# Fitting a minibinder to a DUF3598 strand edge

An exposed β-strand poses an awkward chemical problem. Its backbone offers hydrogen bonds, but a partner must displace water to make them and also accommodate the greasy and charged side chains nearby. Our target, a DUF3598 domain-containing protein from Hyphomonadaceae, presents just such a site.

Target sequence: MSRFPAHKAHEGVWEGNYRHLAVDGQEEGRFRSRVTCEFPETDGVVYRQTTELWTPEDVYSKASFEGLDRGDHLYYDAPNFHGRSWETQGAHLMLNLIRKDEPGAYFVELIIMGEGGKHRARTWHWFKDGQIYRRTLCEETRVA

Starting minibinder, 63 residues: MTDKERFLAPLREFVEEGGVREFSITMPLPSGTKAVFEMVLDKDYTPEEIKRFFRLFGINVDD

Computed backbone of the complex, before any changes:
Amino acid sequence: MSRFPAHKAHEGVWEGNYRHLAVDGQEEGRFRSRVTCEFPETDGVVYRQTTELWTPEDVYSKASFEGLDRGDHLYYDAPNFHGRSWETQGAHLMLNLIRKDEPGAYFVELIIMGEGGKHRARTWHWFKDGQIYRRTLCEETRVA
Amino acid sequence: MTDKERFLAPLREFVEEGGVREFSITMPLPSGTKAVFEMVLDKDYTPEEIKRFFRLFGINVDD
Repeated sequence: MSRFPAHKAHEGVWEGNYRHLAVDGQEEGRFRSRVTCEFPETDGVVYRQTTELWTPEDVYSKASFEGLDRGDHLYYDAPNFHGRSWETQGAHLMLNLIRKDEPGAYFVELIIMGEGGKHRARTWHWFKDGQIYRRTLCEETRVA
Repeated sequence: MTDKERFLAPLREFVEEGGVREFSITMPLPSGTKAVFEMVLDKDYTPEEIKRFFRLFGINVDD
């Protein structure tokens, strides 16, 4: 039995689009993504994510990170961020990740799975010293 | 060297170099699996353009 069943439901590959919005609602950027979610579930490592991103100019990047079991949440400690994710009532996912590359900066993300497990919506609110400075909207479709 | 410096220092160097089309850093994950951070450029971009790409991806490479 998975200790993180709501996270486990996301296992697979997702493709989507991101839009960054300024506080006033103006769009600040777009990019495309492919996110691979794996659940090795061994030696305290529950989750592995590989994120591939493309700018509109097709500049490509790829990065990976892993989530460690901490009982009621997953813990992340990557070179550029650390934080946690957990499951809410309704089997939604919440993340709070603290940026190492910008002092005082962090974001909070909500991930909601659509009916049938084929779509998900992800929303971020980005903060610097408690003040919001960006919102990100992402819609993804399962491709595997 | 801190994880932050191990990640950011090479990125800053990549931003300032000319003619580089592919960049990668290999970093171990907690499982022992090695991960790669990669960036691939389709043409020569200025340092400011590359910084914009990093900011689009949520990474600040400025001091």

Nothing here was measured; structures and outcomes alike are computed predictions. Each design makes substitutions in the incumbent, the best binder so far, and is compared with it.

## Around target Glu57 and Val59

Q: Binder Phe53, in the second helix, rests against target Thr55, Glu57 and Val59. Is F53K likely to harm binding?

A: No, it is predicted to be neutral, and the starting design stays. Lysine retains only the Val59 contact, so the ring appears dispensable.

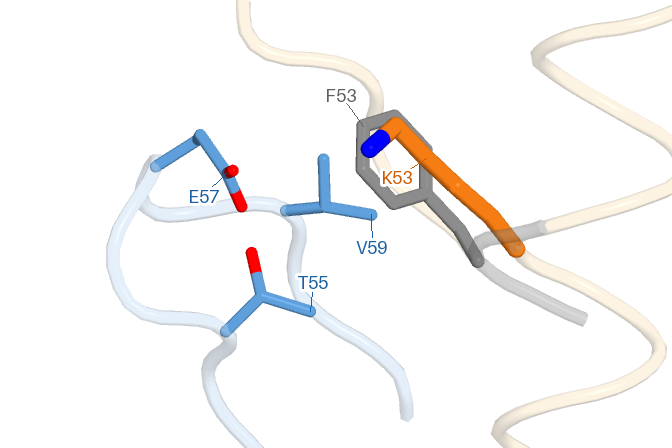
F53K beside target Thr55, Glu57 and Val59, with the old side chain gray, the new one orange and target residues blue. In every panel, a dashed line is a polar contact in that particular model; the discussion ignores those that don't recur across predictions.

Q: Binder Tyr45, in a loop, leans on target Val59. Is Y45R expected to bind less well than the incumbent?

A: No, far better binding is expected, and this becomes the incumbent. Arg45 only grazes target Glu57, while binder Asp42 settles against target Glu57 and Val59, and binder Arg52 loses its salt bridge. Positive charge may suit this acidic neighborhood, though the contacts hardly explain so large a gain.

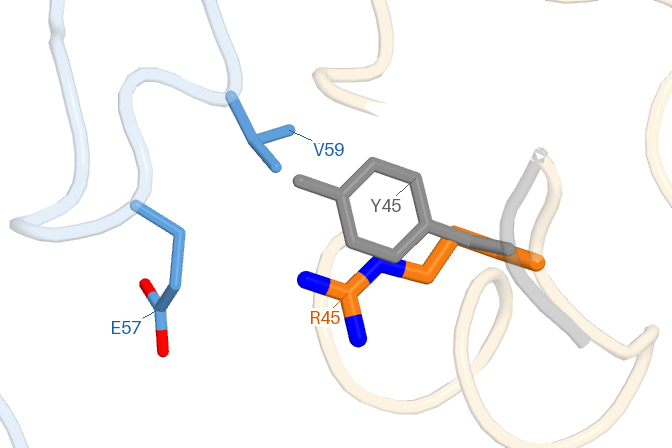
Y45R near target Glu57 and Val59.

## The binder's tail and pairing strand

Q: In the binder's tail, Ile59 skims target Asn80, Arg99 and Asp101, while binder Asn60 hydrogen-bonds to target Asp101 and Glu102. Would you keep I59Y/N60R or drop it?

A: Drop it; predicted binding suffers badly. Tyrosine hydrogen-bonds to target Asn80 and arginine forms a salt bridge with target Glu102, but asparagine's bond to the Asp101 backbone disappears. Either larger residue could be responsible.

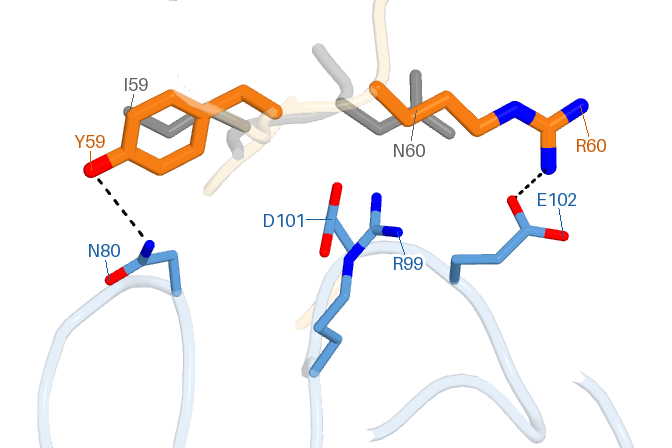
I59Y/N60R with target Asn80, Arg99, Asp101 and Glu102.

Q: Binder Phe37, on the strand that pairs with the target, touches target Ala63. What does F37Y do to the strength of the complex?

A: Nothing notable is predicted, so Phe37 stays. The added hydroxyl bonds to target Ser61, perhaps only repaying the cost of leaving water.

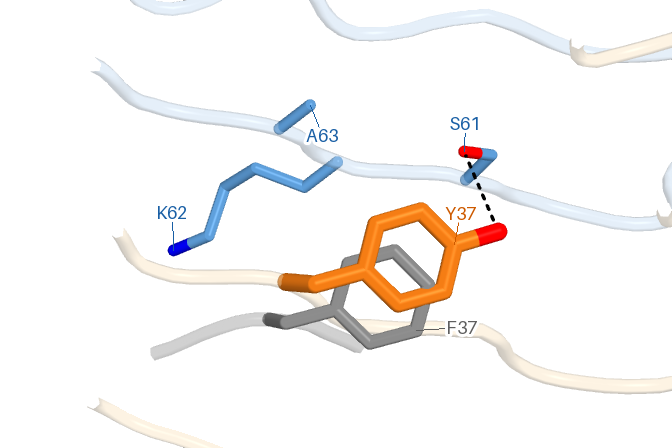
F37Y beside target Ser61, Lys62 and Ala63.

Q: Binder Glu38 pairs backbones with target Lys62. Binder Leu56, in the second helix, touches target Phe31 and bonds through its backbone to target His20. Is E38D/L56V likely to be harmful?

A: Yes, it is predicted to be very harmful, and it is dropped. Those contacts survive, and aspartate even adds a salt bridge to Lys62. The cost may lie in folding preferences, since aspartate favors strands less than glutamate, and valine favors helices less than leucine.

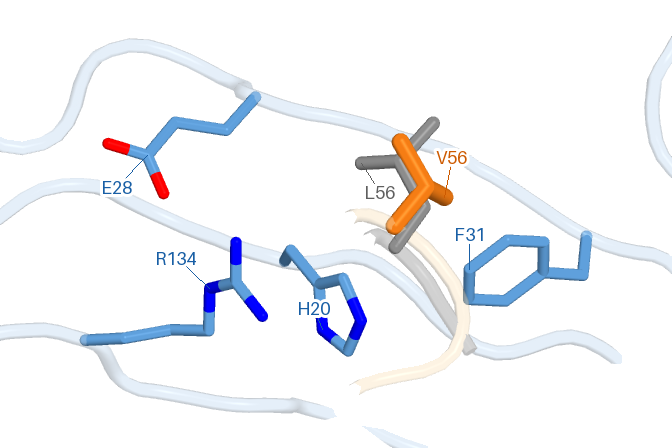
L56V with target His20, Glu28, Phe31 and Arg134.

Q: Binder Pro10, in the first helix, has no lasting target contact, whereas binder Asn60 bonds to target Asp101 and Glu102. Is P10A/N60F predicted to bind less well?

A: Yes, much weaker binding is predicted, and the incumbent holds. Phenylalanine merely brushes target Arg99 and Asp101, and binder Leu56 and Phe57 leave target Phe31. Losing asparagine's hydrogen bonds is a plausible cause, though the pair doesn't isolate it.

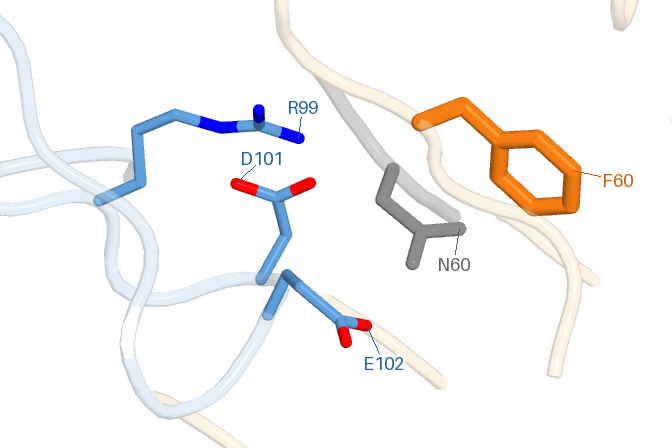
N60F near target Arg99, Asp101 and Glu102.

Q: Binder Pro30, in the loop between the strands, lies against target Glu66 and Leu68. Binder Val36, on the pairing strand, scarcely reaches target Lys62. Would you keep P30S/V36S?

A: Keep it; predicted binding improves, making this the incumbent. Ser30 has no regular partner, but Ser36 pairs backbones with target Ser64, and binder Leu29 and Ser31 reach target Asp77. Together the substitutions may let the loop resettle and the pairing extend.

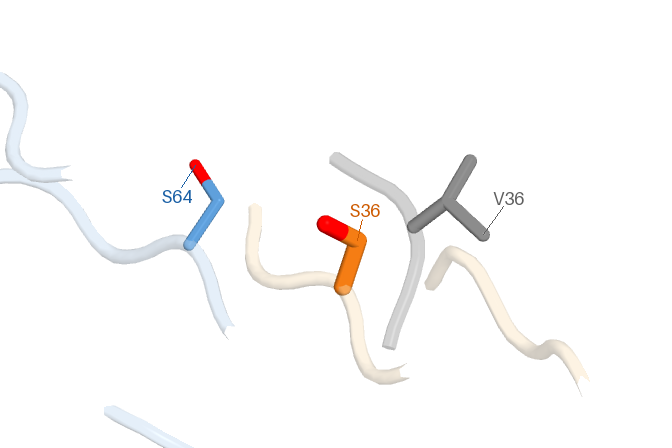
V36S beside target Ser64, with the old binder laid onto the new pose.

## The helices and the strands beside them

Q: Binder Lys4, in the first helix, touches target Lys100, and the strand backbone of binder Lys34 bonds to target Glu66. What does K4E/K34E do to the complex's strength?

A: Nothing notable in the prediction, so both lysines stay. Both contacts persist, and Glu4 adds a bond to the backbone of target Asp101. Neither charge seems decisive, unless their effects cancel.

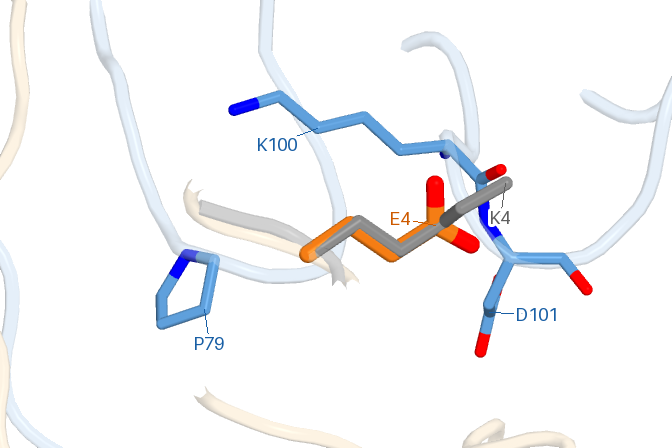
K4E near target Pro79, Lys100 and Asp101.

Q: Binder Met27, on the first strand, meets target Pro79, while binder Phe54, in the second helix, makes no consistent target contact. Is M27I/F54L likely to hurt binding?

A: No, it is predicted to be beneficial, and both substitutions carry forward. Ile27 still meets Pro79, Leu54 stays off the interface, and binder Ala35 shifts to target Ala78. Better internal packing is possible, but the contacts leave the gain unexplained.

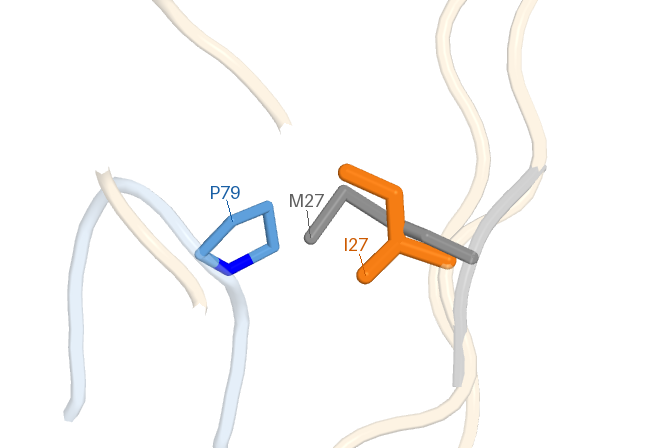
M27I against target Pro79.

Q: Binder Leu56 sits against target Phe31, its backbone bonded to target His20. Is L56F expected to bind less well than the incumbent?

A: No, comparable binding is expected, and leucine remains. The ring keeps both interactions and also leans on His20, suggesting spare room but little reward for filling it.

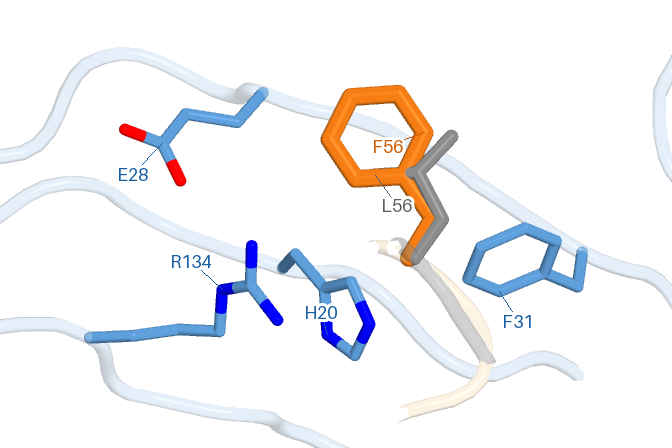
L56F with target His20, Glu28, Phe31 and Arg134.

Q: Binder Lys4 now both touches target Lys100 and bonds to its backbone. Would you keep K4N or drop it?

A: Either way; predicted binding doesn't shift, and the incumbent stands. Asparagine still touches Lys100 but bonds to the backbone of target Pro79, apparently an even trade.

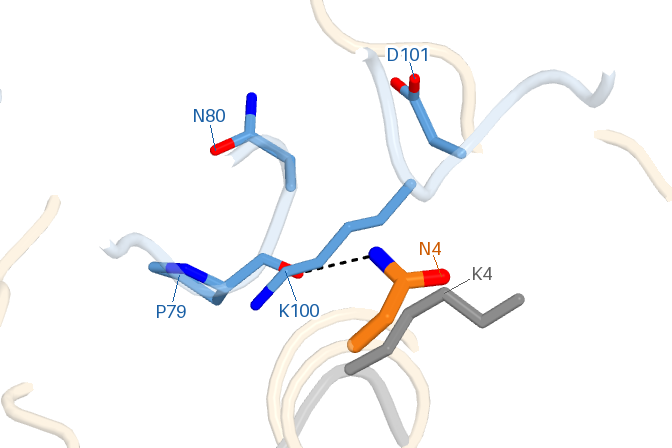
K4N near target Pro79, Asn80, Lys100 and Asp101.

Q: On the pairing strand, binder Lys34 bonds through its backbone to target Glu66, and binder Met39 lightly brushes target Val59, Tyr60 and Ser61. What does K34R/M39R do to the complex?

A: It is predicted to weaken it greatly and is set aside. Arg34 keeps the backbone bond and Arg39 bonds to target Ser61, but binder Phe37 and Asp42 lose their packing. Arg39 may force a bulky charge into a sheltered spot, although Arg34 could contribute.

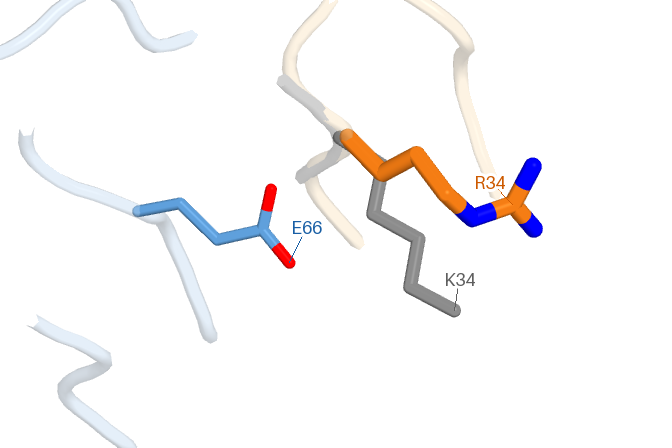
K34R beside target Glu66.

Q: Binder Asp42, in a loop, contacts target Glu57 and Val59, and binder Phe53 covers both plus target Thr55. Is D42N/F53Y likely to be harmful?

A: No, it is predicted to be neutral, and neither substitution is adopted. Asn42 swaps its packing for a bond to the Glu57 backbone, and Tyr53 also bonds to that target residue. The new bonds may simply offset the lost packing.

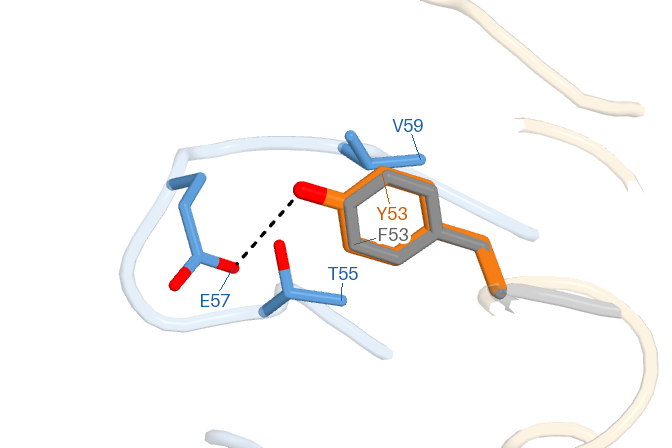
F53Y with target Thr55, Glu57 and Val59.

Q: Binder Lys4 engages target Lys100, while binder Pro10 has no stable partner on the target. Is weaker binding predicted for K4A/P10A?

A: No, similar binding is predicted, and the incumbent is unchanged. Ala4 still reaches Lys100, and Ala10 stays clear. This tolerance points further toward N60F as the trouble in P10A/N60F.

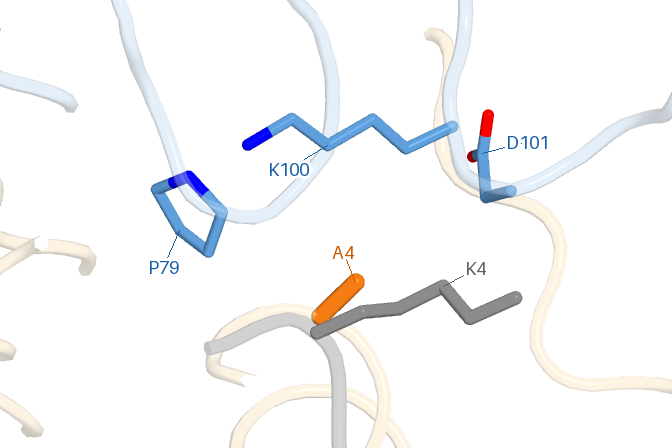
K4A near target Pro79, Lys100 and Asp101.

Q: Binder Lys4 lies along target Lys100, and binder Phe37 now rests on target Ser61. Would you keep K4R/F37Y?

A: Either way; modelled binding is about level, so the incumbent stays. Arg4 bonds to target Asn80, while Tyr37 bonds to target Ser61 and touches Lys62 and Ala63 beside it. Again, added polar contacts seem to buy little.

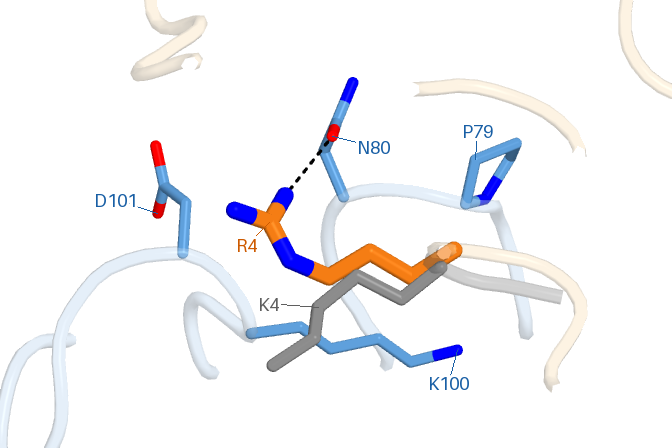
K4R with target Pro79, Asn80, Lys100 and Asp101.

## Around target Glu66, Asp77 and Pro79

Q: Binder Thr33, early in the pairing strand, nestles against target Glu66 and Leu68. What does T33R do to the strength of the complex?

A: It weakens it in the prediction, so threonine stays. Arginine forms a salt bridge with Glu66, but the Leu68 contact goes, as does the backbone bond from binder Lys34. Close fit probably matters more here than charge pairing.

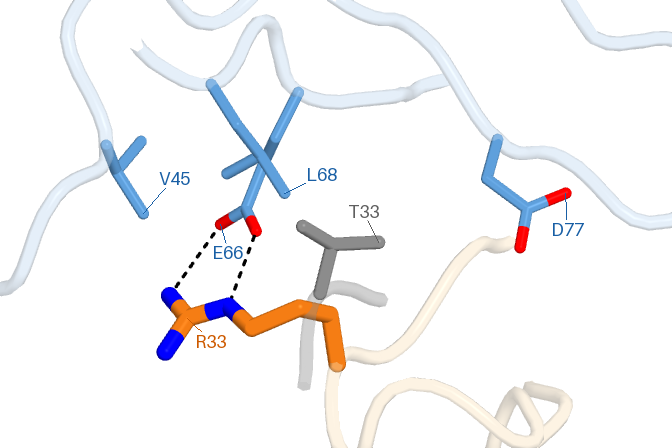
T33R among target Val45, Glu66, Leu68 and Asp77.

Q: In the binder's loops, Ser31 hydrogen-bonds to target Asp77, and Arg45 just reaches target Glu57. Is S31R/R45K likely to harm binding?

A: Yes, the predicted harm is severe, and it is dropped. Arg31 leaves Asp77 for target Leu68 and approaches target Arg70, while Lys45 grazes target Val59. Charge repulsion and the lost bond could explain the decline, but R45K may share the blame.

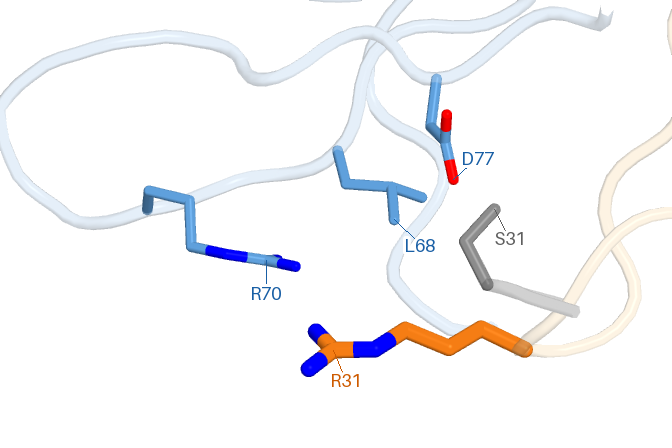
S31R near target Leu68, Arg70 and Asp77.

Q: Binder Lys4 contacts target Lys100, and binder Ile27 contacts target Pro79. Is K4L/I27M expected to bind less well?

A: No, comparable binding is expected, and the incumbent remains. Leu4 spreads across target Asn80, Lys100 and Asp101, and Met27 keeps the Pro79 contact. This hints that F54L mattered in the earlier gain, though Leu4 could be masking a loss.

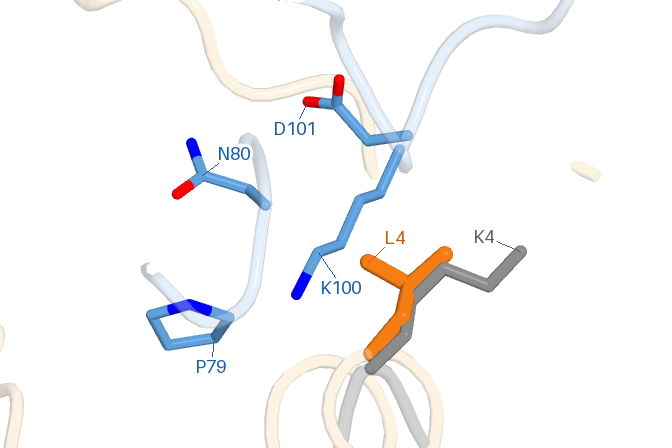
K4L beside target Pro79, Asn80, Lys100 and Asp101.

Q: Binder Ala35, on the pairing strand, fits against target Ala78, and binder Asp42 against target Glu57 and Val59. Would you keep A35L/D42V or drop it?

A: Drop it; predicted binding falls sharply. Leu35 meets target Pro79, Val42 moves to target Asp58, and binder Leu29 and Ser31 lose interactions with target Asp77. Leucine may wedge the surfaces apart, but its effect cannot be separated from valine's.

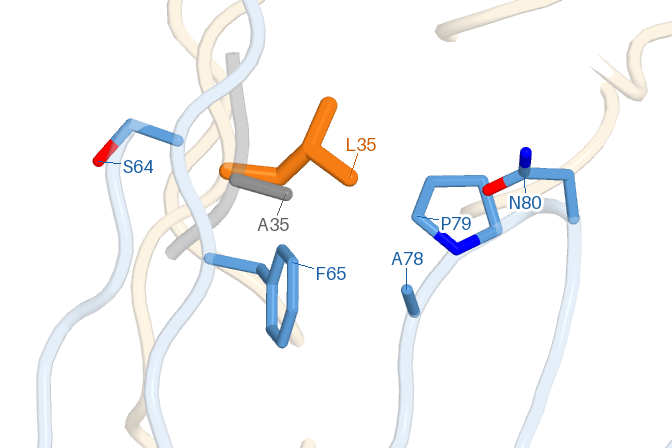
A35L among target Ser64, Phe65, Ala78, Pro79 and Asn80.

## What the whole interface asks for

The best design carries P30S/V36S, M27I/F54L and Y45R, and is predicted to bind far better than the start.

Its sequence: MTDKERFLAPLREFVEEGGVREFSITIPLSSGTKASFEMVLDKDRTPEEIKRFLRLFGINVDD

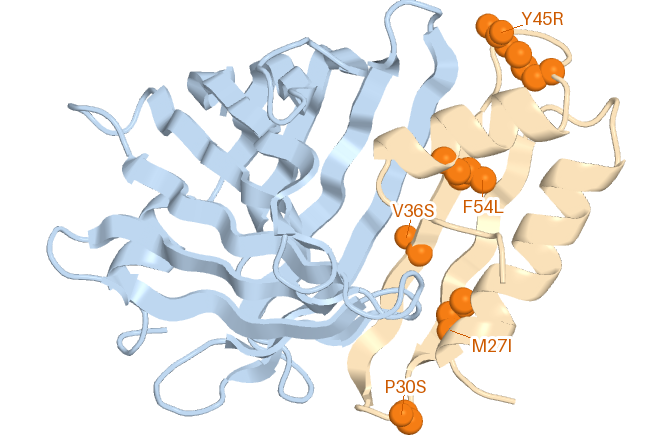
The final complex, with the target pale blue, the binder pale orange and side chains that differ from the start as orange spheres.

The predictions favor a binder strand whose residues 36, 38 and 40 pair backbones with target Ser64, Lys62 and Tyr60. Hydrophobic groups flank it in the model: binder Phe7, Ile27 and Leu29 gather around target Pro79, and binder Leu56 and Phe57 cover target Phe31.

On the binder, arginine at 45 gives the clearest predicted gain from a single substitution. Serines at 30 and 36 help as a pair, as do Ile27 and Leu54. Threonine is preferred to arginine at 33, and leucine or phenylalanine serves at 56. Paired substitutions suggest, less firmly, keeping Ala35 small and retaining the compact hydrogen bonders Ser31 and Asn60, which face target Asp77 and Asp101. Binder position 4 accepts varied side chains, 53 accepts lysine or tyrosine, and 37 accepts tyrosine.

The predictions discourage adding arginine merely because the site is acidic: designs with it at binder positions 31, 33, 39 or 60 all fare worse, though only 33 is tested alone. They also disfavor shortening Glu38 and Leu56 together. A new salt bridge or side-chain hydrogen bond is, by itself, a poor guide to predicted binding here.